# Antibody Fv design against a rhodanese-like domain-containing protein

Target, a rhodanese-like domain-containing protein from Alphaproteobacteria: MAKGYKHLLAEAEAVIKSVTSDEMAVQFQNDSVVMVDIRDPRELEREGMIPDAFHAPRGMLEFWIDPESPYHKPRFSEAKTYVFYCASGWRSLLAAKVAQEMGLDARSLLGGFNEWKKAGNPVAERAVRGG

Starting Fv, numbered sequentially along each chain: VH: EVQLVESGAEVKKPGSSVKVSCKASGGTVKNLASSWVRQAPGQGLEWMGGIFLNSGKTNYAQKFQGRVTITADRSTSTVYMELSGLRSEDTAVYYCARWTLDGSYVYLSLWGRGTLVTVSS VL: QSVLTQPPSASGTPGQRVTISCSGSSSNIEKNNVYWYQQLPGTAPKLLIYRSTKRPSGVPDRFSGSKSGTSASLAISGLRSEDEADYYCATLQLFSIRVVFGGGTKLTVL

All structures here were modeled, and every effect on binding is a prediction drawn from them.

## The light-chain loops and their VH neighbors

Mutant 1 combined VL p.Leu92Tyr, p.Phe95Val and p.Ser96Asn, and its predicted binding was much worse than that of the incumbent, the starting design. VL Phe95 had packed against target Val19, Met24, Thr81, Val83 and Arg107, while VL Leu92 and Ser96 met target Gln27. No reliable pose emerged. Valine may be too small for that largely hydrophobic patch, though three changes shared the loss.

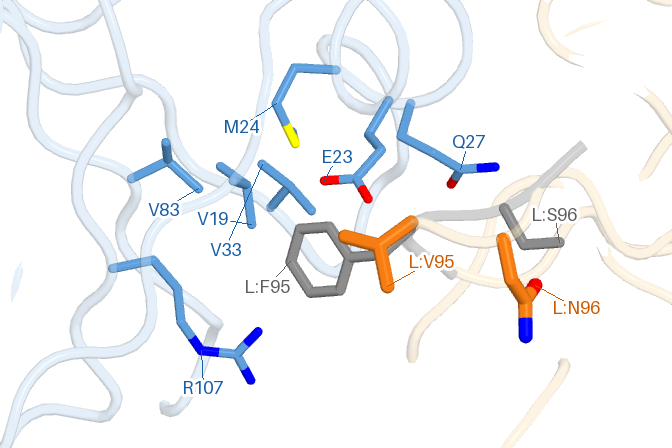
VL p.Phe95Val and p.Ser96Asn near target Met24, Gln27 and Val83, with old side chains gray, new ones orange and target residues blue. Here and below, any dashes link polar atoms that lie close in one sampled model; only those that persist from model to model count as bonds in the text.

For mutant 2, VH p.Asn54Lys, p.Ser104Lys and p.Val106Thr, predicted affinity stayed about level. VH Lys54 traded a hydrogen bond to the backbone of target Ala119 for packing there. VH positions 104 and 106 gave up their backbone hydrogen bonds to target Gln29, which suggested that these were dispensable.

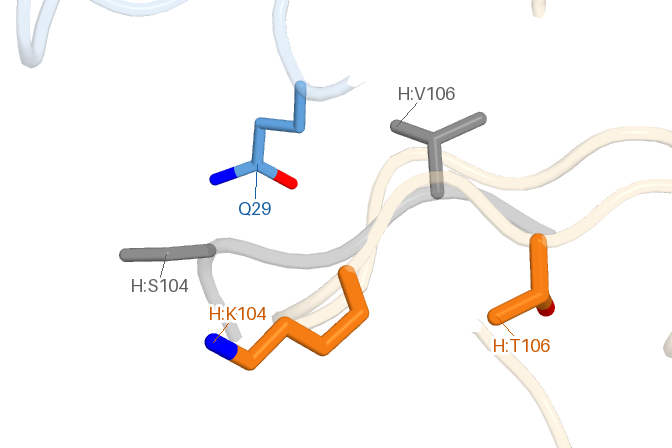
VH p.Val106Thr and p.Ser104Lys near target Gln29, with the old binder laid onto the new pose.

In simulations, mutant 3, VL p.Leu94Pro, p.Phe95Tyr and p.Ser96Phe, bound far less favorably than the incumbent. VL Pro94 lost leucine's packing on target Asn30 and Val33, and VL Tyr95 replaced broad packing with hydrogen bonds to target Thr81 and Arg107. The pose shifted. Polar contacts were apparently poor compensation, and proline may have distorted CDR-L3.

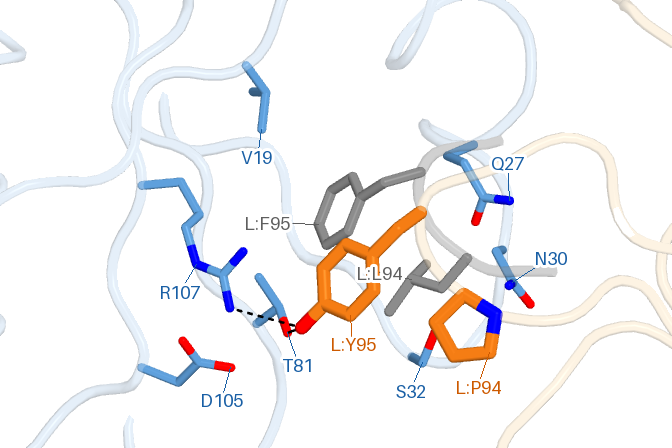
VL p.Phe95Tyr and p.Leu94Pro near target Asn30, Thr81 and Arg107.

Mutant 4, VH p.Phe52Arg and p.Leu101Met with VL p.Asn33Tyr, was predicted to be strongly detrimental. It yielded no dependable pose. VH Phe52 had rested on target Asp22 and Glu23, VH Leu101 on target Pro122, and VL Asn33 had hydrogen-bonded to the backbone of target Gln29 and Asp31. A bulky tyrosine probably could not reproduce those close bonds.

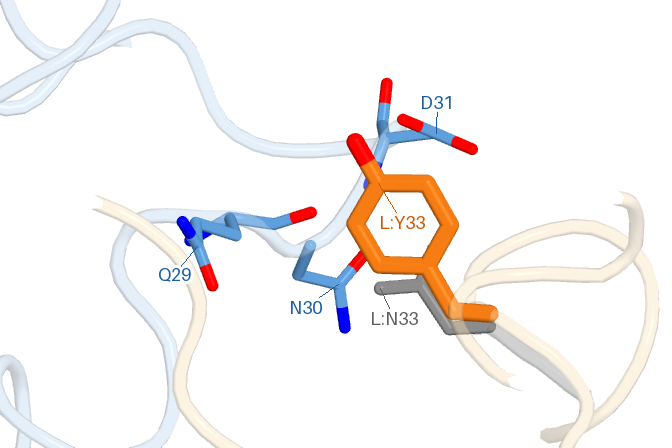
VL p.Asn33Tyr near target Gln29, Asn30 and Asp31, with the mutant laid onto the earlier pose.

Mutant 5, VL p.Leu92Phe and p.Leu94Ile, appeared inconsequential for predicted binding. VL Phe92 lost leucine's packing on target Val26 and Gln27, while VL Ile94 kept target Val33. Both sites seemed to accept another hydrophobic side chain.

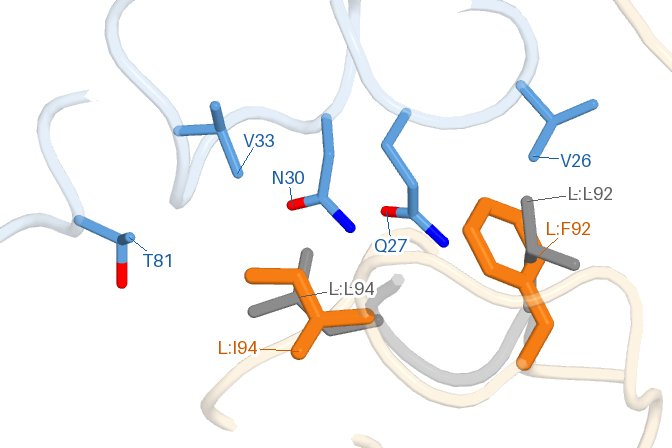
VL p.Leu94Ile and p.Leu92Phe near target Val26, Gln27 and Val33.

## CDR-H2 and the acidic helices

Mutant 6, VH p.Asn54Arg with VL p.Glu30Gly, held the predicted advantage and became the incumbent. Where asparagine had bonded to the backbone of target Ala119, VH Arg54 packed on that residue and formed a salt bridge with target Glu115. VL position 30 only grazed target Ser32 before and after. The long cationic side chain was the likelier contributor, although it was not tested alone.

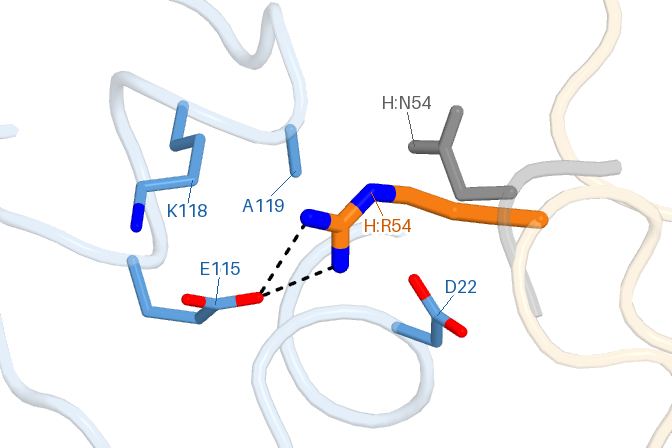
VH p.Asn54Arg near target Asp22, Glu115 and Ala119.

Mutant 7 carried VH p.Arg54Asn with VL p.Lys31Ala and p.Leu92Gln, and modeled binding worsened. The salt bridge to target Glu115 disappeared, as did the backbone hydrogen bond from VL Lys31 to target Ser32. New hydrogen bonds from VL Gln92 to target Val26 and Gln27 evidently did not compensate.

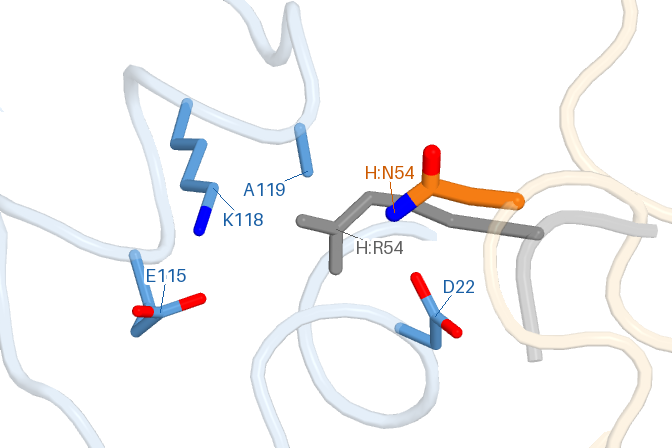
VH p.Arg54Asn near target Glu115 and Ala119.

With VH p.Phe52Ile and VL p.Ser96Leu, mutant 8, expected affinity fell. VH Ile52 still packed on target Asp22 and Glu23, but VL Leu96 lost the backbone hydrogen bond to target Gln27. Neighboring VL Phe95 and Ile97 also shed contacts, hinting at a disturbed CDR-L3.

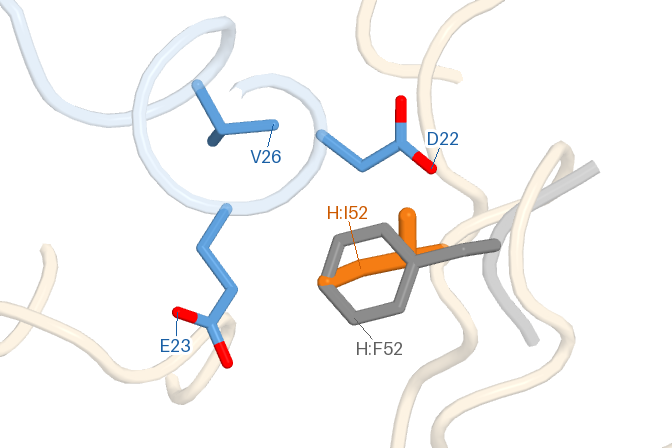
VH p.Phe52Ile near target Asp22, Glu23 and Val26.

Mutant 9, VH p.Arg54Asn and p.Trp99Glu, bound about as favorably as the incumbent in simulations. VH Asn54 hydrogen-bonded to target Asp22 in place of the Glu115 salt bridge. VH Glu99 lost tryptophan's packing on target Val26, but VH Leu32 picked up that residue, perhaps covering the loss. Arginine at VH 54 was therefore not indispensable.

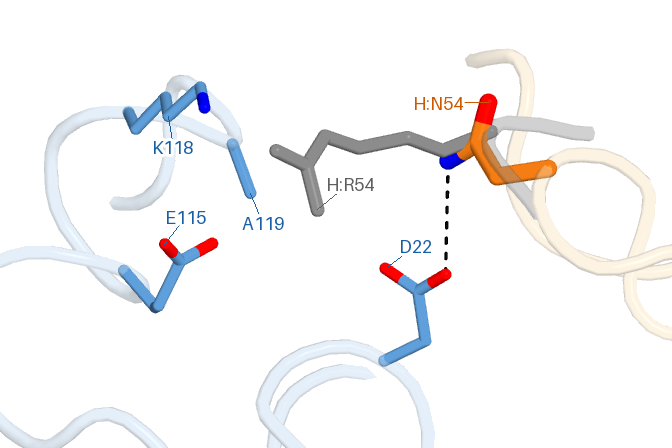
VH p.Arg54Asn near target Asp22 and Glu115.

For modeled binding, mutant 10, VH p.Phe52Tyr and p.Tyr105Ser, was neutral. VH Tyr52 preserved the packing on target Asp22 and Glu23, consistent with an aromatic ring suiting this site. VH Ser105 gave up most of tyrosine's contact with target Gln29 at no evident cost.

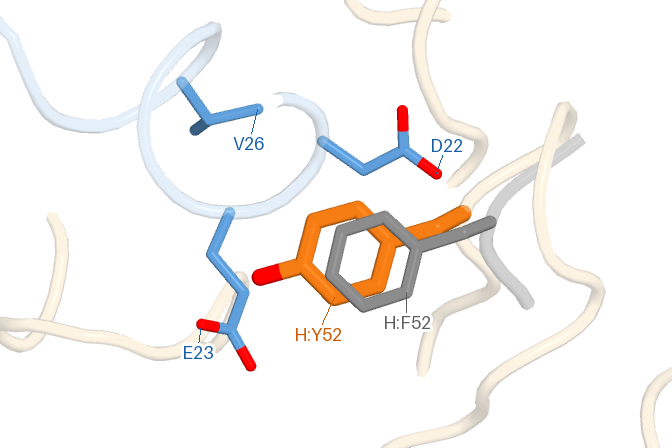
VH p.Phe52Tyr near target Asp22, Glu23 and Val26.

Mutant 11, VH p.Arg54Tyr and p.Tyr105Glu, also made little difference to predicted binding. VH Tyr54 packed on target Asp22, Glu115, Lys118 and Ala119 and hydrogen-bonded to Glu115, plausibly making up for the salt bridge. VH Glu105 only brushed target Gln29.

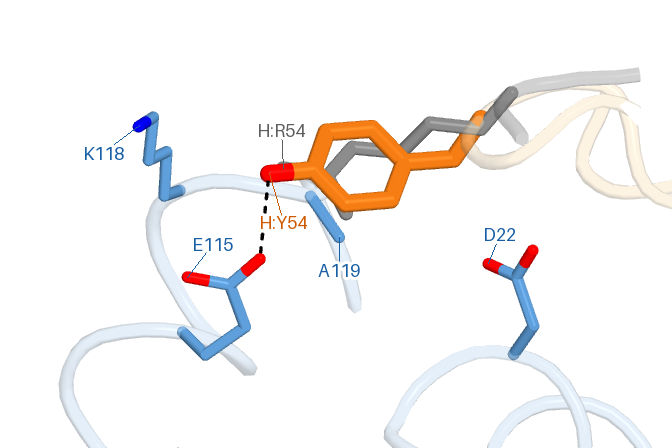
VH p.Arg54Tyr near target Asp22, Glu115, Lys118 and Ala119.

Mutant 12, VH p.Arg54Leu with VL p.Asn33Lys, left the incumbent with a large predicted advantage. VH Leu54 kept only the packing on target Ala119. VL Lys33 gained a salt bridge with target Asp31 but lost both backbone hydrogen bonds, and VL Arg51 lost its bond to the backbone of target Gln29. Since VH 54 had done without its salt bridge before, the broken light-chain network was the likelier cause.

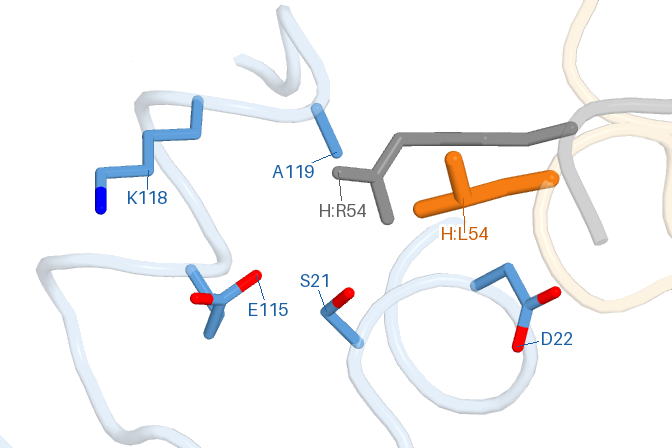
VH p.Arg54Leu near target Glu115 and Ala119.

## CDR-H3 and the surrounding loops

Mutant 13 joined VH p.Asn31Gln and p.Tyr105Glu with VL p.Gly30Tyr; predicted binding improved, and it became the incumbent. VH position 31 made no stable contact either way, VH Glu105 lost the packing on target Gln29, and VL Tyr30, like glycine, scarcely reached target Ser32. VH Leu32 gained packing on target Val26, but the mutated residues' own contacts did not explain the improvement.

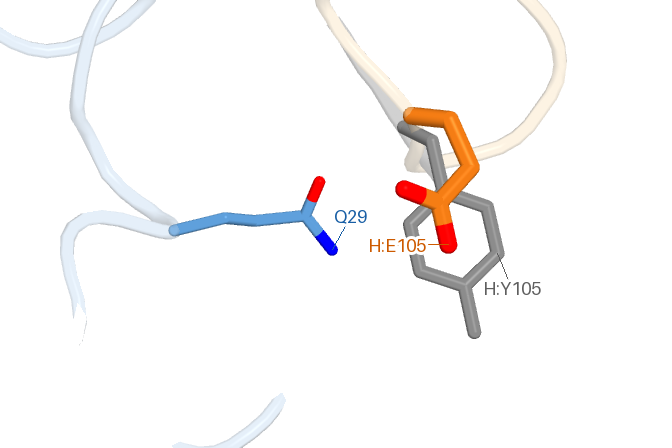
VH p.Tyr105Glu near target Gln29.

For mutant 14, VH p.Arg54Gly and p.Ser104Met with VL p.Leu94Val, computed affinity dropped. Glycine removed the salt bridges that VH Arg54 now made with both target Asp22 and Glu115. The shorter VL Val94 lost packing on target Val33 and Thr81. VH Met104 added packing on target Pro51, Val123 and Ala124, apparently too little to offset those losses.

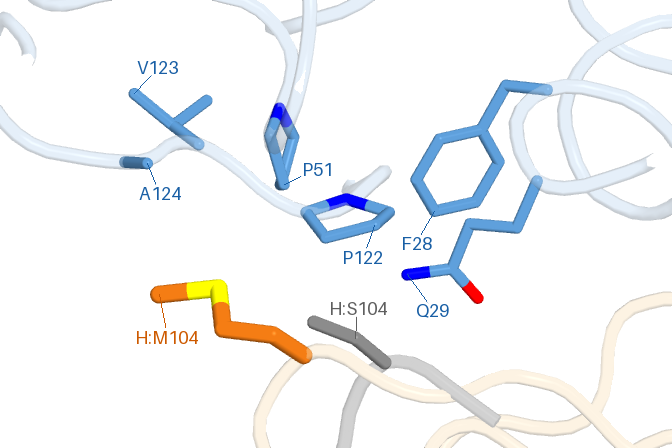
VH p.Ser104Met near target Gln29, Pro51, Val123 and Ala124.

Mutant 15, VH p.Arg54Trp with VL p.Phe95Tyr and p.Ser96His, bound far less favorably in simulations. No trustworthy pose was found, so new contacts could not be read. The mutations removed the VH Arg54 salt bridges and, as in mutant 3, added a hydroxyl to the closely packed VL 95 ring while enlarging its neighbor.

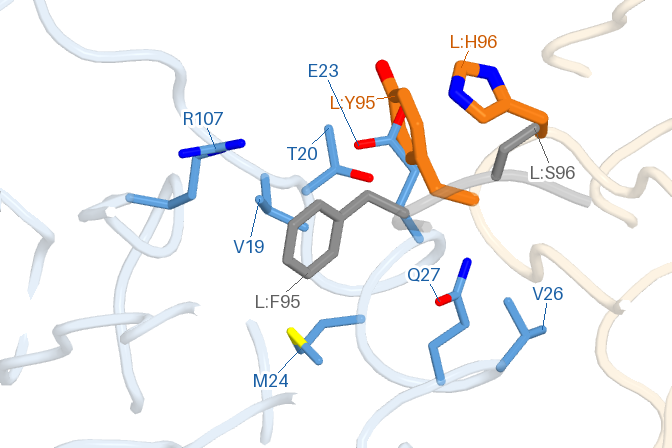
VL p.Phe95Tyr and p.Ser96His near target Val19, Met24 and Gln27, with the mutant laid onto the earlier pose.

Mutant 16, VH p.Arg54Lys and p.Leu101Ile with VL p.Ser96Phe, was highly detrimental to predicted binding. The local changes looked mild: VH Lys54 kept the salt bridge to target Glu115 though not Asp22, VH Ile101 still packed on target Pro122, and VL Phe96 retained the backbone bond to target Gln27. However, VH Lys30, VH Val106 and VL Arg51 all lost contacts, suggesting a wider misfit.

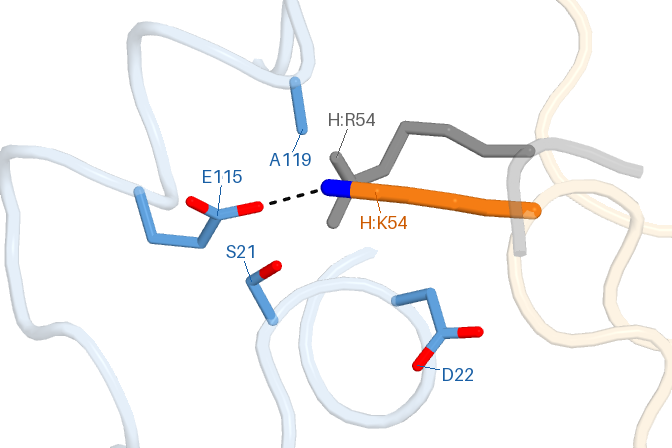
VH p.Arg54Lys near target Asp22, Glu115 and Ala119.

Mutant 17, VH p.Leu32Val and p.Phe52Lys, appeared very damaging to modeled binding. Both positions lost their packing on target Val26, and VH Lys52 also let go of target Glu23, forming no salt bridge despite its acidic surroundings. VL Arg51 again lost its bond to target Gln29. This site seemed to need hydrophobic bulk more than charge.

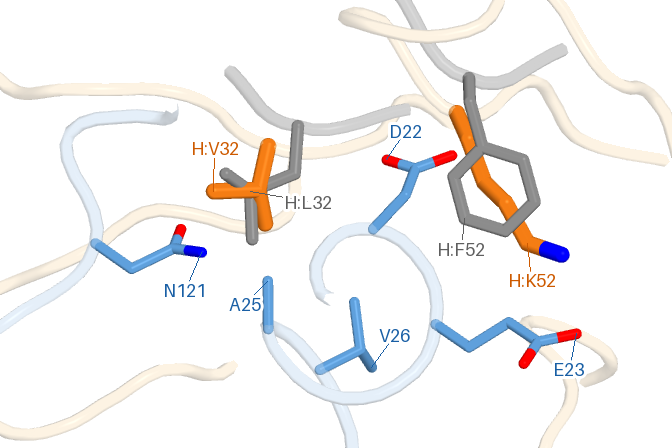
VH p.Leu32Val and p.Phe52Lys near target Asp22, Glu23, Ala25 and Val26.

## The resulting interface

Mutant 13 was the best design overall and had a confidently modeled interface. It differed from the start by VH p.Asn31Gln, p.Asn54Arg and p.Tyr105Glu and VL p.Glu30Tyr.

Its sequence: VH: EVQLVESGAEVKKPGSSVKVSCKASGGTVKQLASSWVRQAPGQGLEWMGGIFLRSGKTNYAQKFQGRVTITADRSTSTVYMELSGLRSEDTAVYYCARWTLDGSEVYLSLWGRGTLVTVSS VL: QSVLTQPPSASGTPGQRVTISCSGSSSNIYKNNVYWYQQLPGTAPKLLIYRSTKRPSGVPDRFSGSKSGTSASLAISGLRSEDEADYYCATLQLFSIRVVFGGGTKLTVL

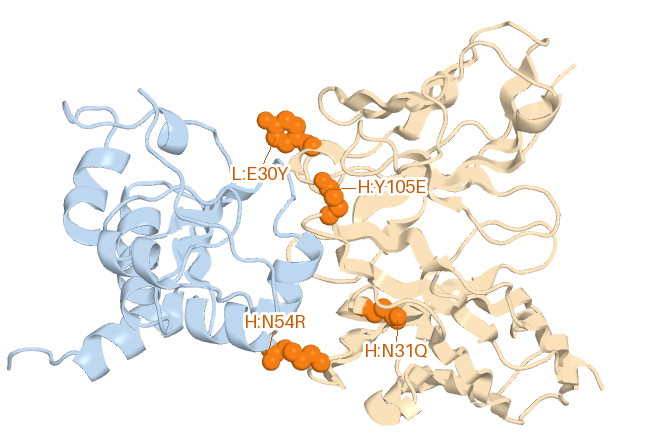
The whole complex, with the target pale blue, the binder pale orange and side chains that differ from the start shown as orange spheres.

No mutation was tested alone, so these preferences are inferences. The predictions favored hydrophobic cover for the target's Asp22–Gln27 helix: an aromatic ring at VH 52, with VH Leu32 beside it on target Val26. On the patch around target Met24, Val33 and Val83, they favored phenylalanine at VL 95 and leucine or isoleucine at VL 94.

Along the target's Gln29–Asp31 loop, they favored backbone hydrogen bonds from the compact VL Asn33 and from VL Arg51. Near target Asp22 and Glu115, arginine at VH 54 featured in both improved designs, although tyrosine and asparagine appeared in level mutants. VH 105 tolerated both serine and glutamate.

The changes to avoid were a positive charge at VH 52, a long or bulky residue at VL 33, and replacement of VL Phe95, VL Ser96 or VH Leu101. Every mutant carrying one of these was predicted to bind less well.